A binder for this site must cover oily and aromatic side chains that lie among charged ones, on a surface built from helices, loops and short stretches of strand. Burying the first kind is favorable, while burying the second is costly unless a polar partner replaces the lost water. The target is a phage tail assembly chaperone-like domain-containing protein from Candidatus Lambdaproteobacteria bacterium RIFOXYD2_FULL_50_16.

Target sequence: MYKKQIFDDSVIRLDDHTFIPADPANRDWQTYQAWLAEGNQPEPAETDTQKQARLLGYLKTRRNRLLAESDPMVLPDFPGGVTQATLAYRQVLRDLPARFNSLASLEALTETDWPQRP

The starting design, a 65-residue minibinder: SIFDEIDKALRKAYQRYKRKKGIKKPPPDDAEEILEFLKENYPEVVDYMDNPEALRELIEEAIQQ

Folding the sequences together gives this model.
């Protein structure tokens, strides 16, 4: 039995936890390829829960950057003062993790879901 | 999706790192070299993520799985 990796073509042989490189000259890789040819399927690299956590991490990373970039705009001495558009923009950003709270919603997220800077 | 593009970039960075070092599996603490490759070759992904610690943690998690 084998398990896939997220960012690599190598597999783990679960019987002994051996890492098998994706190398046509490697004997263990050739054995794995023959096992696939028999119609077998490896275990996935991550569960749906693990993938949801990973994609949420990507979302929060960008959200936090956009909030940080907007922090000067909510200082009392910002030129023109603090606007309702800026406050609404920041609230949408803070609410994104609650809005995208499932694997399916994270997988469906596009650039149009991000608020435009005021 | 931008998440698909992030995953593609991370996969290419990981494969490039493995070829450059001549190793079969990167050590868990090599995420910083992978991040530097992303900064040089996929600056739009780095700008999107713009949190080196979060990117490092995601890379380390992916390597260990």
């Amino acid at each position: 039995m084998y398990k896939k990796q997220i960012f690599d073509d190598s597999v783990i042989r679960l019987d002994d936890h051996t890492f098998i490189p994706a190398d046509p000259a490697n004997r263990d890789w050739q054995t794995y390829q023959a096992w696939l040819a028999e119609g077998n399927q490896p275990e996935p690299a991550e569960t749906d829960t693990q993938k949801q956590a990973r994609l949420l991490g990507y979302l929060k990373t960008r959200r936090n950057r956009l909030l940080a970039e907007s922090d000067p705009m909510v200082l009392p001495d910002f030129p023109g003062g603090v606007t309702q558009a800026t406050l609404a923009y920041r609230q949408v950003l803070r609410d994104l993790p609650a809005r995208f709270n499932s694997l399916a919603s994270l997988e469906a997220l596009t650039e149009t879901d991000w608020p435009q800077r005021p | 999706s931008i998440f698909d593009e992030i995953d593609k970039a991370l996969r290419k960075a990981y494969q490039r790192y493995k070829r450059k070092k001549g190793i079969k599996k990167p050590p868990p603490d090599d995420a910083e070299e992978i991040l530097e490759f992303l900064k040089e070759n996929y600056p739009e992904v780095v700008d999107y993520m713009d949190n080196p610690e979060a990117l490092r943690e995601l890379i380390e998690e992916a390597i260990q799985q």

All structures here are computed models, and every outcome is a prediction drawn from them, not a measurement.

The first trial combines D7N and Y48E. The binder's Asp7 rests on target Phe7, forms a salt bridge with Arg54 and hydrogen-bonds to Tyr58; its Tyr48 lies against target Arg62 and makes a backbone hydrogen bond to Arg65. So changed, the binder is predicted to bind less strongly than the starting design. No reliable pose emerges, and either the lost charge or the lost ring could be responsible.

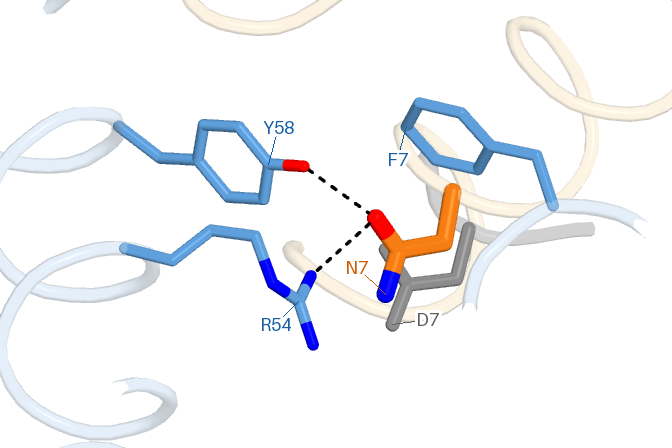
D7N beside target Phe7, Arg54 and Tyr58, with the old side chain gray, the new one orange and target residues blue. Throughout, dashed lines are the polar contacts of just the one model drawn; a bond that most other predictions lack is treated as absent in the text.

The second trial pairs D7L, at the same salt bridge, with D50T. The binder's loop residue Asp50 touches target Arg65 but sits near the like charge of Glu69. When both are applied, predicted binding weakens. The placement is again uncertain; leucine's inability to pair with target Arg54 or hydrogen-bond to Tyr58 is a plausible cause.

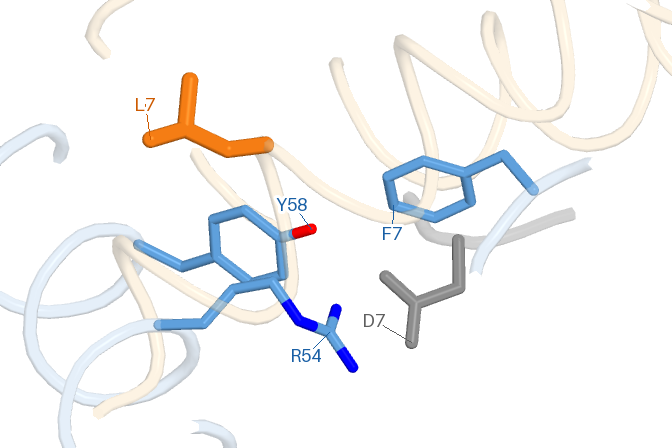
D7L, laid onto the earlier design's pose, with target Phe7, Arg54 and Tyr58.

Next come D7W and Q15Y, replacing the salt-bridging aspartate and a first-helix glutamine that only grazes target Phe7, Asp8 and Asp9. The computed comparison with the starting design comes out worse, with no dependable pose. Amide, aliphatic and aromatic replacements all remove the charge of Asp7, which suggests that it matters, although none is tried alone.

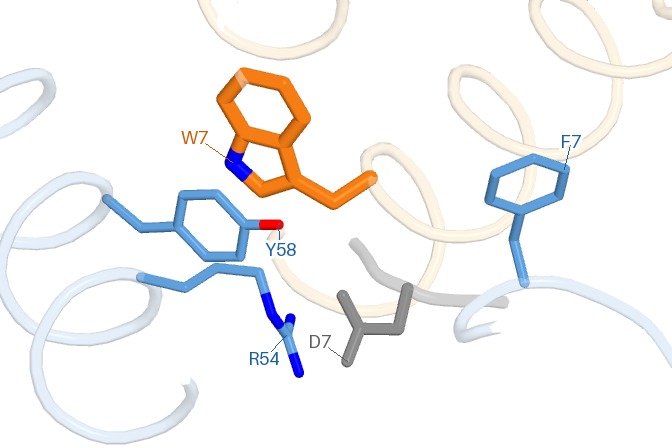
D7W with target Phe7, Arg54 and Tyr58.

The fourth trial makes F3Y and N51K. The binder's Phe3 nestles among target Leu55, Tyr58 and Leu59, while its Asn51 just brushes Thr61. Should the binder carry both, its affinity is expected to fall. The model cannot place it firmly, but a hydroxyl may be unwelcome among those leucines.

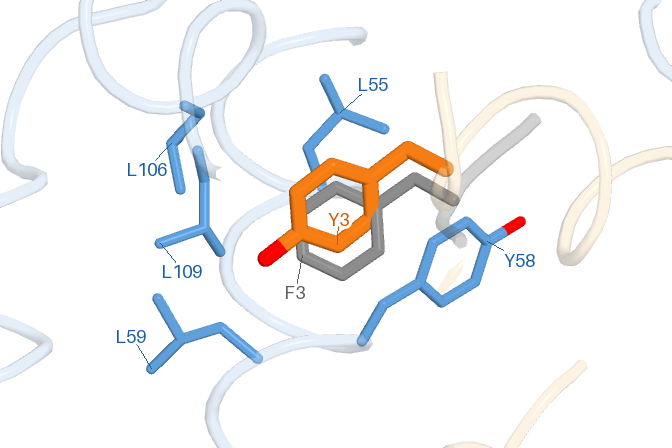
F3Y amid target Leu55, Tyr58, Leu59, Leu106 and Leu109.

Y14P and A62K follow. The binder's Tyr14, in the first helix, covers target Phe7 and Asp8, and its Ala62, in the fourth, also meets Phe7. After these changes, the modelled hold is looser than the starting design's, and the pose is unresolved. Proline may disrupt the helix, or lysine may crowd a space suited to a methyl group.

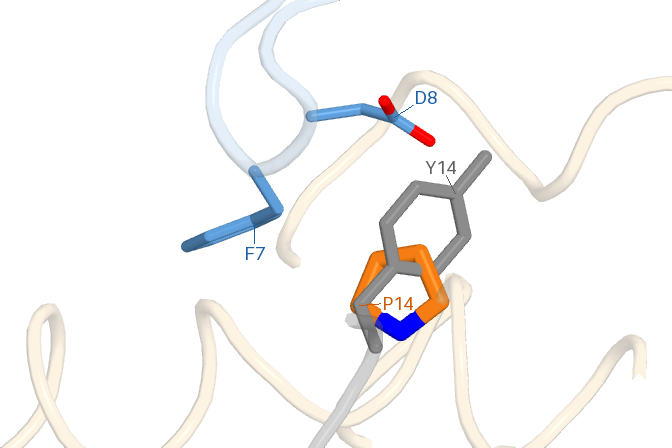
Y14P with target Phe7 and Asp8.

The sixth trial joins I6V and D50G. The binder's Ile6 leans on target Tyr58, and Asp50 is the acid between target Arg65 and Glu69. This variant is predicted to bind better, and it becomes the best design so far. Val6 keeps the Tyr58 contact, while Gly50 hardly reaches Arg65. The binder's Tyr48 gains a backbone hydrogen bond to target Arg62 and both touches and hydrogen-bonds to Glu111, though its Leu58 leaves target Arg54. Relief of repulsion and a more pliant loop may help, but the valine's share is unknown.

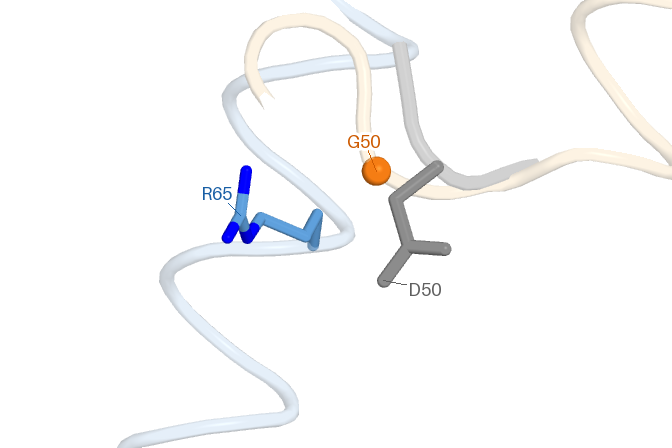
D50G beside target Arg65.

With I6V and D50G carried forward, F3Y and D7N are tried together. Phe3 now reaches target Leu109 as well as Leu55, Tyr58 and Leu59, and Asp7 retains its partners. The binder is predicted to bind far less strongly, and no trustworthy pose results. Modest as these changes look, they probably disturb a hydrophobic patch and its neighboring salt bridge at once.

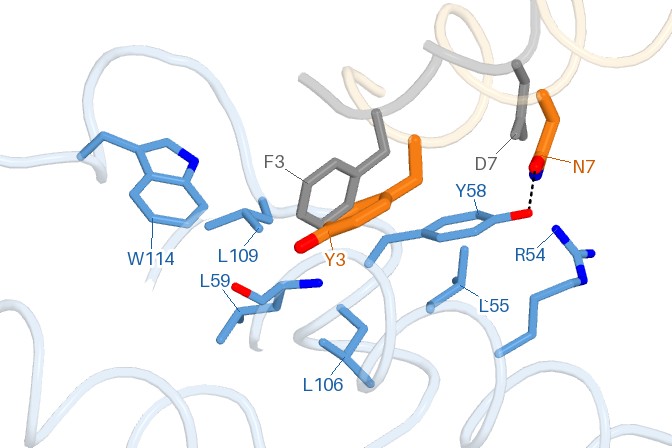
F3Y and D7N with target Arg54, Leu55, Tyr58, Leu59 and nearby residues.

The eighth trial applies L10A and Y14R. The binder's Leu10 spans target Phe7 and Tyr58, and its Tyr14 covers Phe7 and Asp8. Modelled binding weakens greatly. Ala10 reaches only Phe7, and Arg14 keeps tyrosine's neighbors without a salt bridge to Asp8. The binder's Tyr48 also loses its hydrogen bonds to target Arg62, Arg65 and Glu111, so poorer packing around Phe7 may unsettle distant contacts.

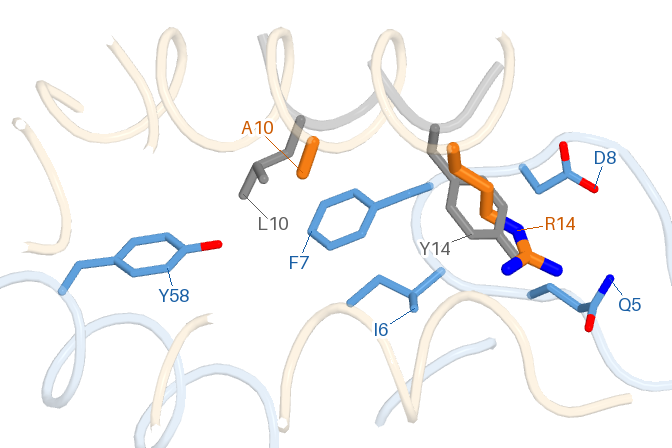
Y14R and L10A with target Ile6, Phe7, Asp8 and Tyr58.

K25R and M49L come next. The binder's loop residue Lys25 skims target Phe19, and Met49, in its third helix, lies on target Tyr58 and Thr61. Against the best design so far, the prediction is far better, and both changes are kept. Arg25 has no lasting contact and Leu49 touches only Tyr58, while the binder's terminal Gln65 gains a backbone hydrogen bond to target Lys3 and a hydrogen bond to Glu46. The less flexible leucine may seat the binder better, but the local contacts do not explain so large a gain.

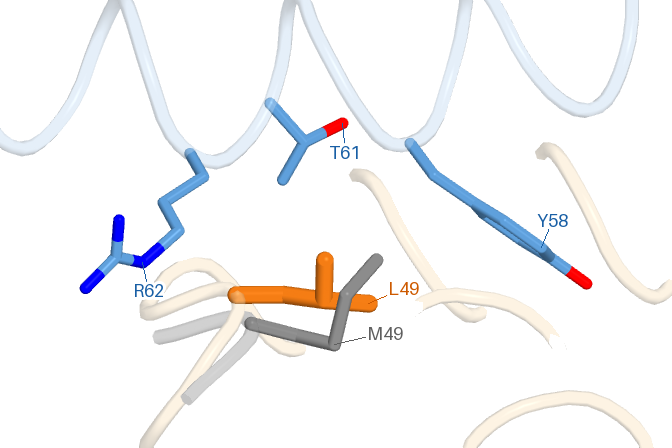
M49L with target Tyr58, Thr61 and Arg62.

The tenth trial, built on this design, makes L10M and Y14M. Both original binder residues touch target Phe7, and Tyr14 also meets Asp8. With the two methionines, predicted affinity falls steeply. Both reach Phe7, but Met14 misses Asp8, and the binder's Gln65 trades its hydrogen bonds for contact with target Ile6. Flexible chains may cover this loop less well than a leucine and a flat ring.

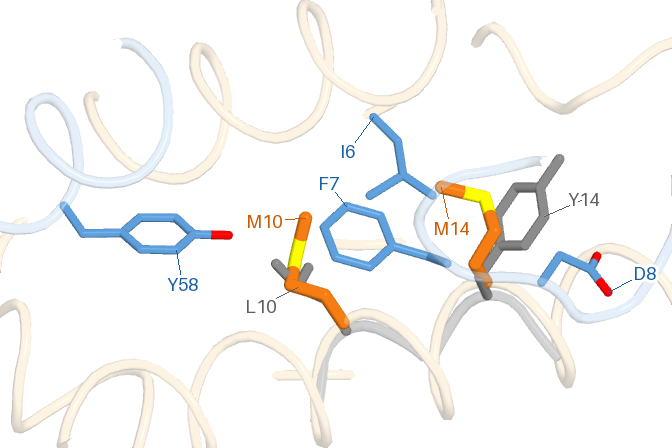
Y14M and L10M with target Ile6, Phe7, Asp8 and Tyr58.

Y48W is then combined with I59Y. The binder's Tyr48 now hydrogen-bonds to target Glu111 and Trp114, besides its backbone bonds to Arg62 and Arg65; its Ile59 has no steady partner. Afterward the computed hold is far looser than that of the best design so far. Trp48 keeps most of these bonds but merely rests against Trp114, and the binder's Gln65 lets go of target Glu46. The missing hydroxyl may matter, as may an indirect effect of Tyr59, which stays clear of the target.

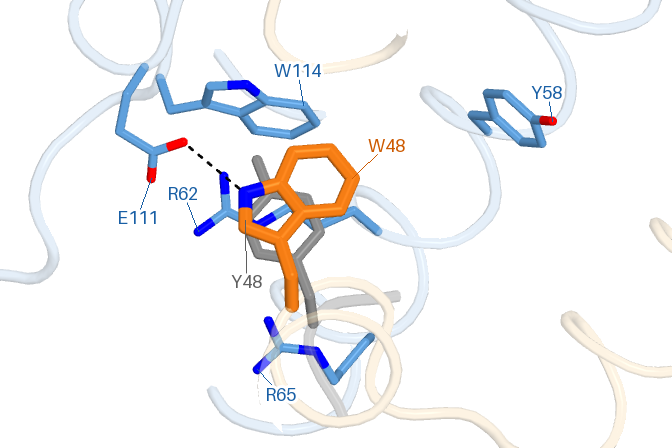
Y48W with target Tyr58, Arg62, Arg65, Glu111 and Trp114.

The twelfth trial brings together L10M, on target Phe7, and Y48W, beside target Glu111 and Trp114. This variant is predicted to be a worse binder than the best design so far. Met10 still touches Phe7, while the hydrogen bonds to target Trp114 and Glu46 vanish again. The milder loss hints that Y14M and I59Y each added a cost in the earlier pairings.

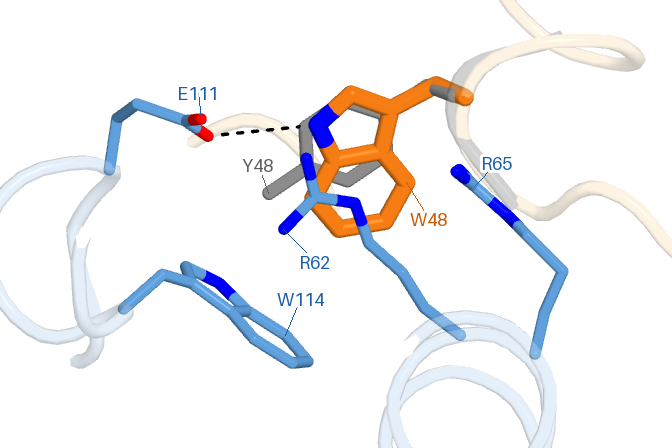
Y48W with target Arg62, Arg65, Glu111 and Trp114.

I2T and A54D alter the first and fourth helices. The binder's Ile2 sits against target Leu109, Thr110, Glu111 and Trp114, and its Ala54 against Thr61. With these changes, it is expected to bind less strongly. Asp54 stays on Thr61, while Thr2 hydrogen-bonds to Glu111 but gives up isoleucine's other neighbors. The new bond probably does not repay the lost hydrophobic contact.

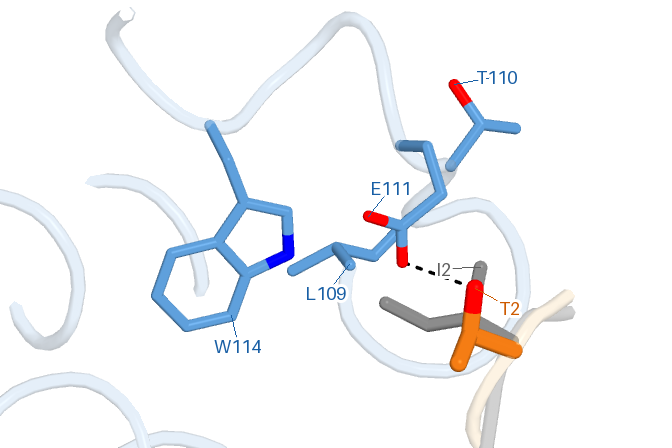
I2T with target Leu109, Thr110, Glu111 and Trp114.

The fourteenth trial couples Y48W with L58F. Tyr48 holds target Glu111 and Trp114, and the binder's Leu58 lies over target Gly57 and Tyr58. When both are applied, predicted binding weakens sharply. Phe58 keeps the same neighbors, but the Trp114 hydrogen bond goes, along with those from the binder's Gln65 and the contact of its Lys18 with target Phe19. The ring at position 58 may be too bulky to lie close against the target helix.

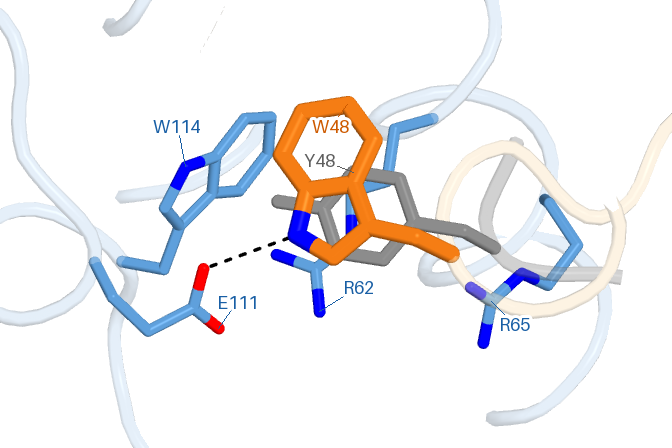
Y48W near target Arg62, Arg65, Glu111 and Trp114.

Y48W then accompanies A54D, replacing the tyrosine bonded to target Trp114 and the alanine on Thr61. The computed result is worse than the best design so far. Asp54 adds a hydrogen bond to target Asn64, but Trp48 loses Trp114 entirely and the binder's Gln65 loses its hydrogen bonds. Every Trp48 variant lacks the bonds to target Trp114 and Glu46, which suggests a preference for tyrosine.

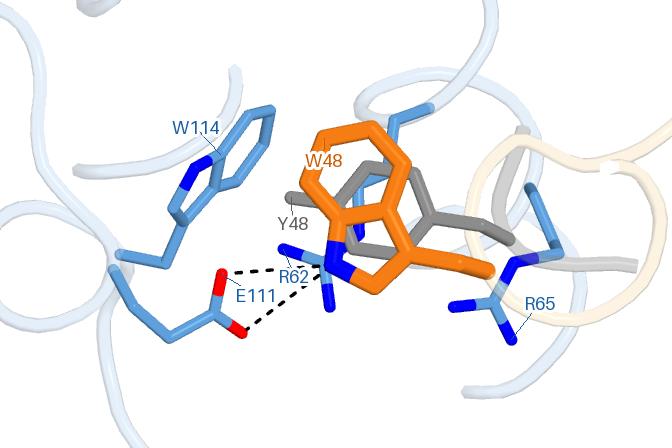
Y48W among target Arg62, Arg65, Glu111 and Trp114.

The sixteenth trial makes F3L and L58Y. The binder's Phe3 contacts target Leu55, Tyr58 and Leu59, and its Leu58 covers Gly57 and Tyr58. Should it carry both, its affinity is predicted to drop greatly. Leu3 exchanges Leu59 for Leu106, and the new tyrosine hydrogen-bonds to target Thr61 and the Gly57 backbone. The binder's Asp7 slips off target Phe7 and its Lys18 off Phe19, so altered shape probably outweighs the added bonds.

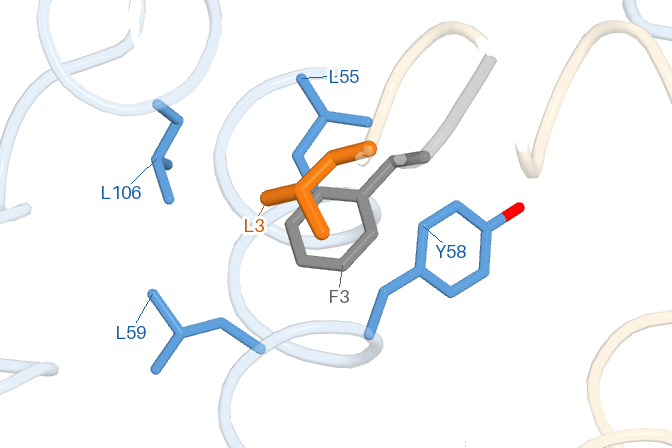
F3L with target Leu55, Tyr58, Leu59 and Leu106.

L10A and A62D change two binder residues that both touch target Phe7. Afterward the modelled grip is far looser than that of the best design so far. Both still meet Phe7, and Asp62 hydrogen-bonds to the backbone of target Ile6 and Phe7, but the pose shifts and the binder's Tyr48 loses its backbone bonds. The earlier L10A variant loses those too, suggesting that leucine's bulk helps position the binder.

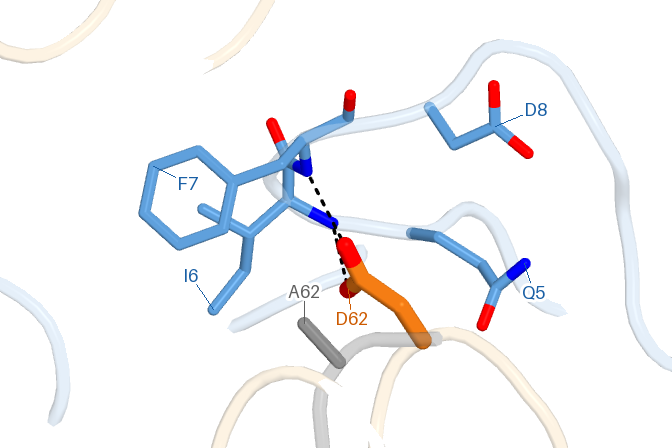
A62D with target Gln5, Ile6, Phe7 and Asp8, the old binder laid onto the new pose.

The best design overall comes from the ninth trial and carries I6V, K25R, M49L and D50G. It is predicted to bind far better than the start, with a confidently modelled interface.

Final sequence: SIFDEVDKALRKAYQRYKRKKGIKRPPPDDAEEILEFLKENYPEVVDYLGNPEALRELIEEAIQQ

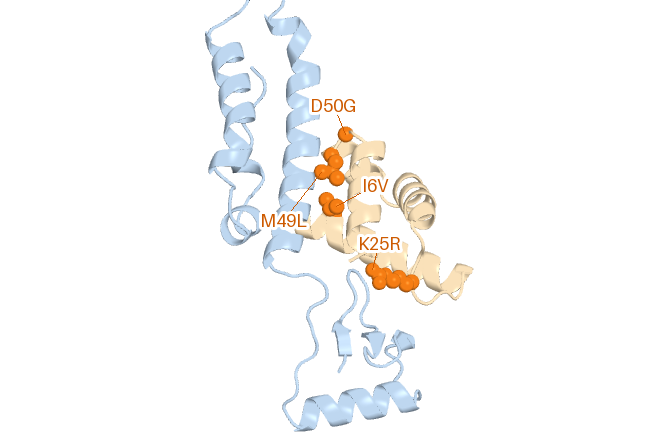
The whole final complex, with the target pale blue, the binder pale orange and side chains that differ from the start as orange spheres.

The predictions favor a binder that fits closely around target Phe7 and Tyr58, though paired changes leave each preference an inference. Its first helix supplies hydrophobic Ile2 and Phe3 for the target's leucines and Trp114, acidic Asp7 for Arg54 and Tyr58, and Leu10 with aromatic Tyr14 over Phe7. The binder's basic Arg11 and Lys18, never varied, pair with target Asp9 and Asp8. Elsewhere, the models favor Tyr48 for hydrogen bonds to target Glu111 and Trp114, compact Val6, Leu49 and Leu58 around target Tyr58, glycine at binder position 50, and alanine at 54 and 62. They disfavor removing the charge at binder position 7, replacing Phe3, Leu10 or Tyr14, enlarging positions 48 or 58, and giving up close packing for an extra hydrogen bond.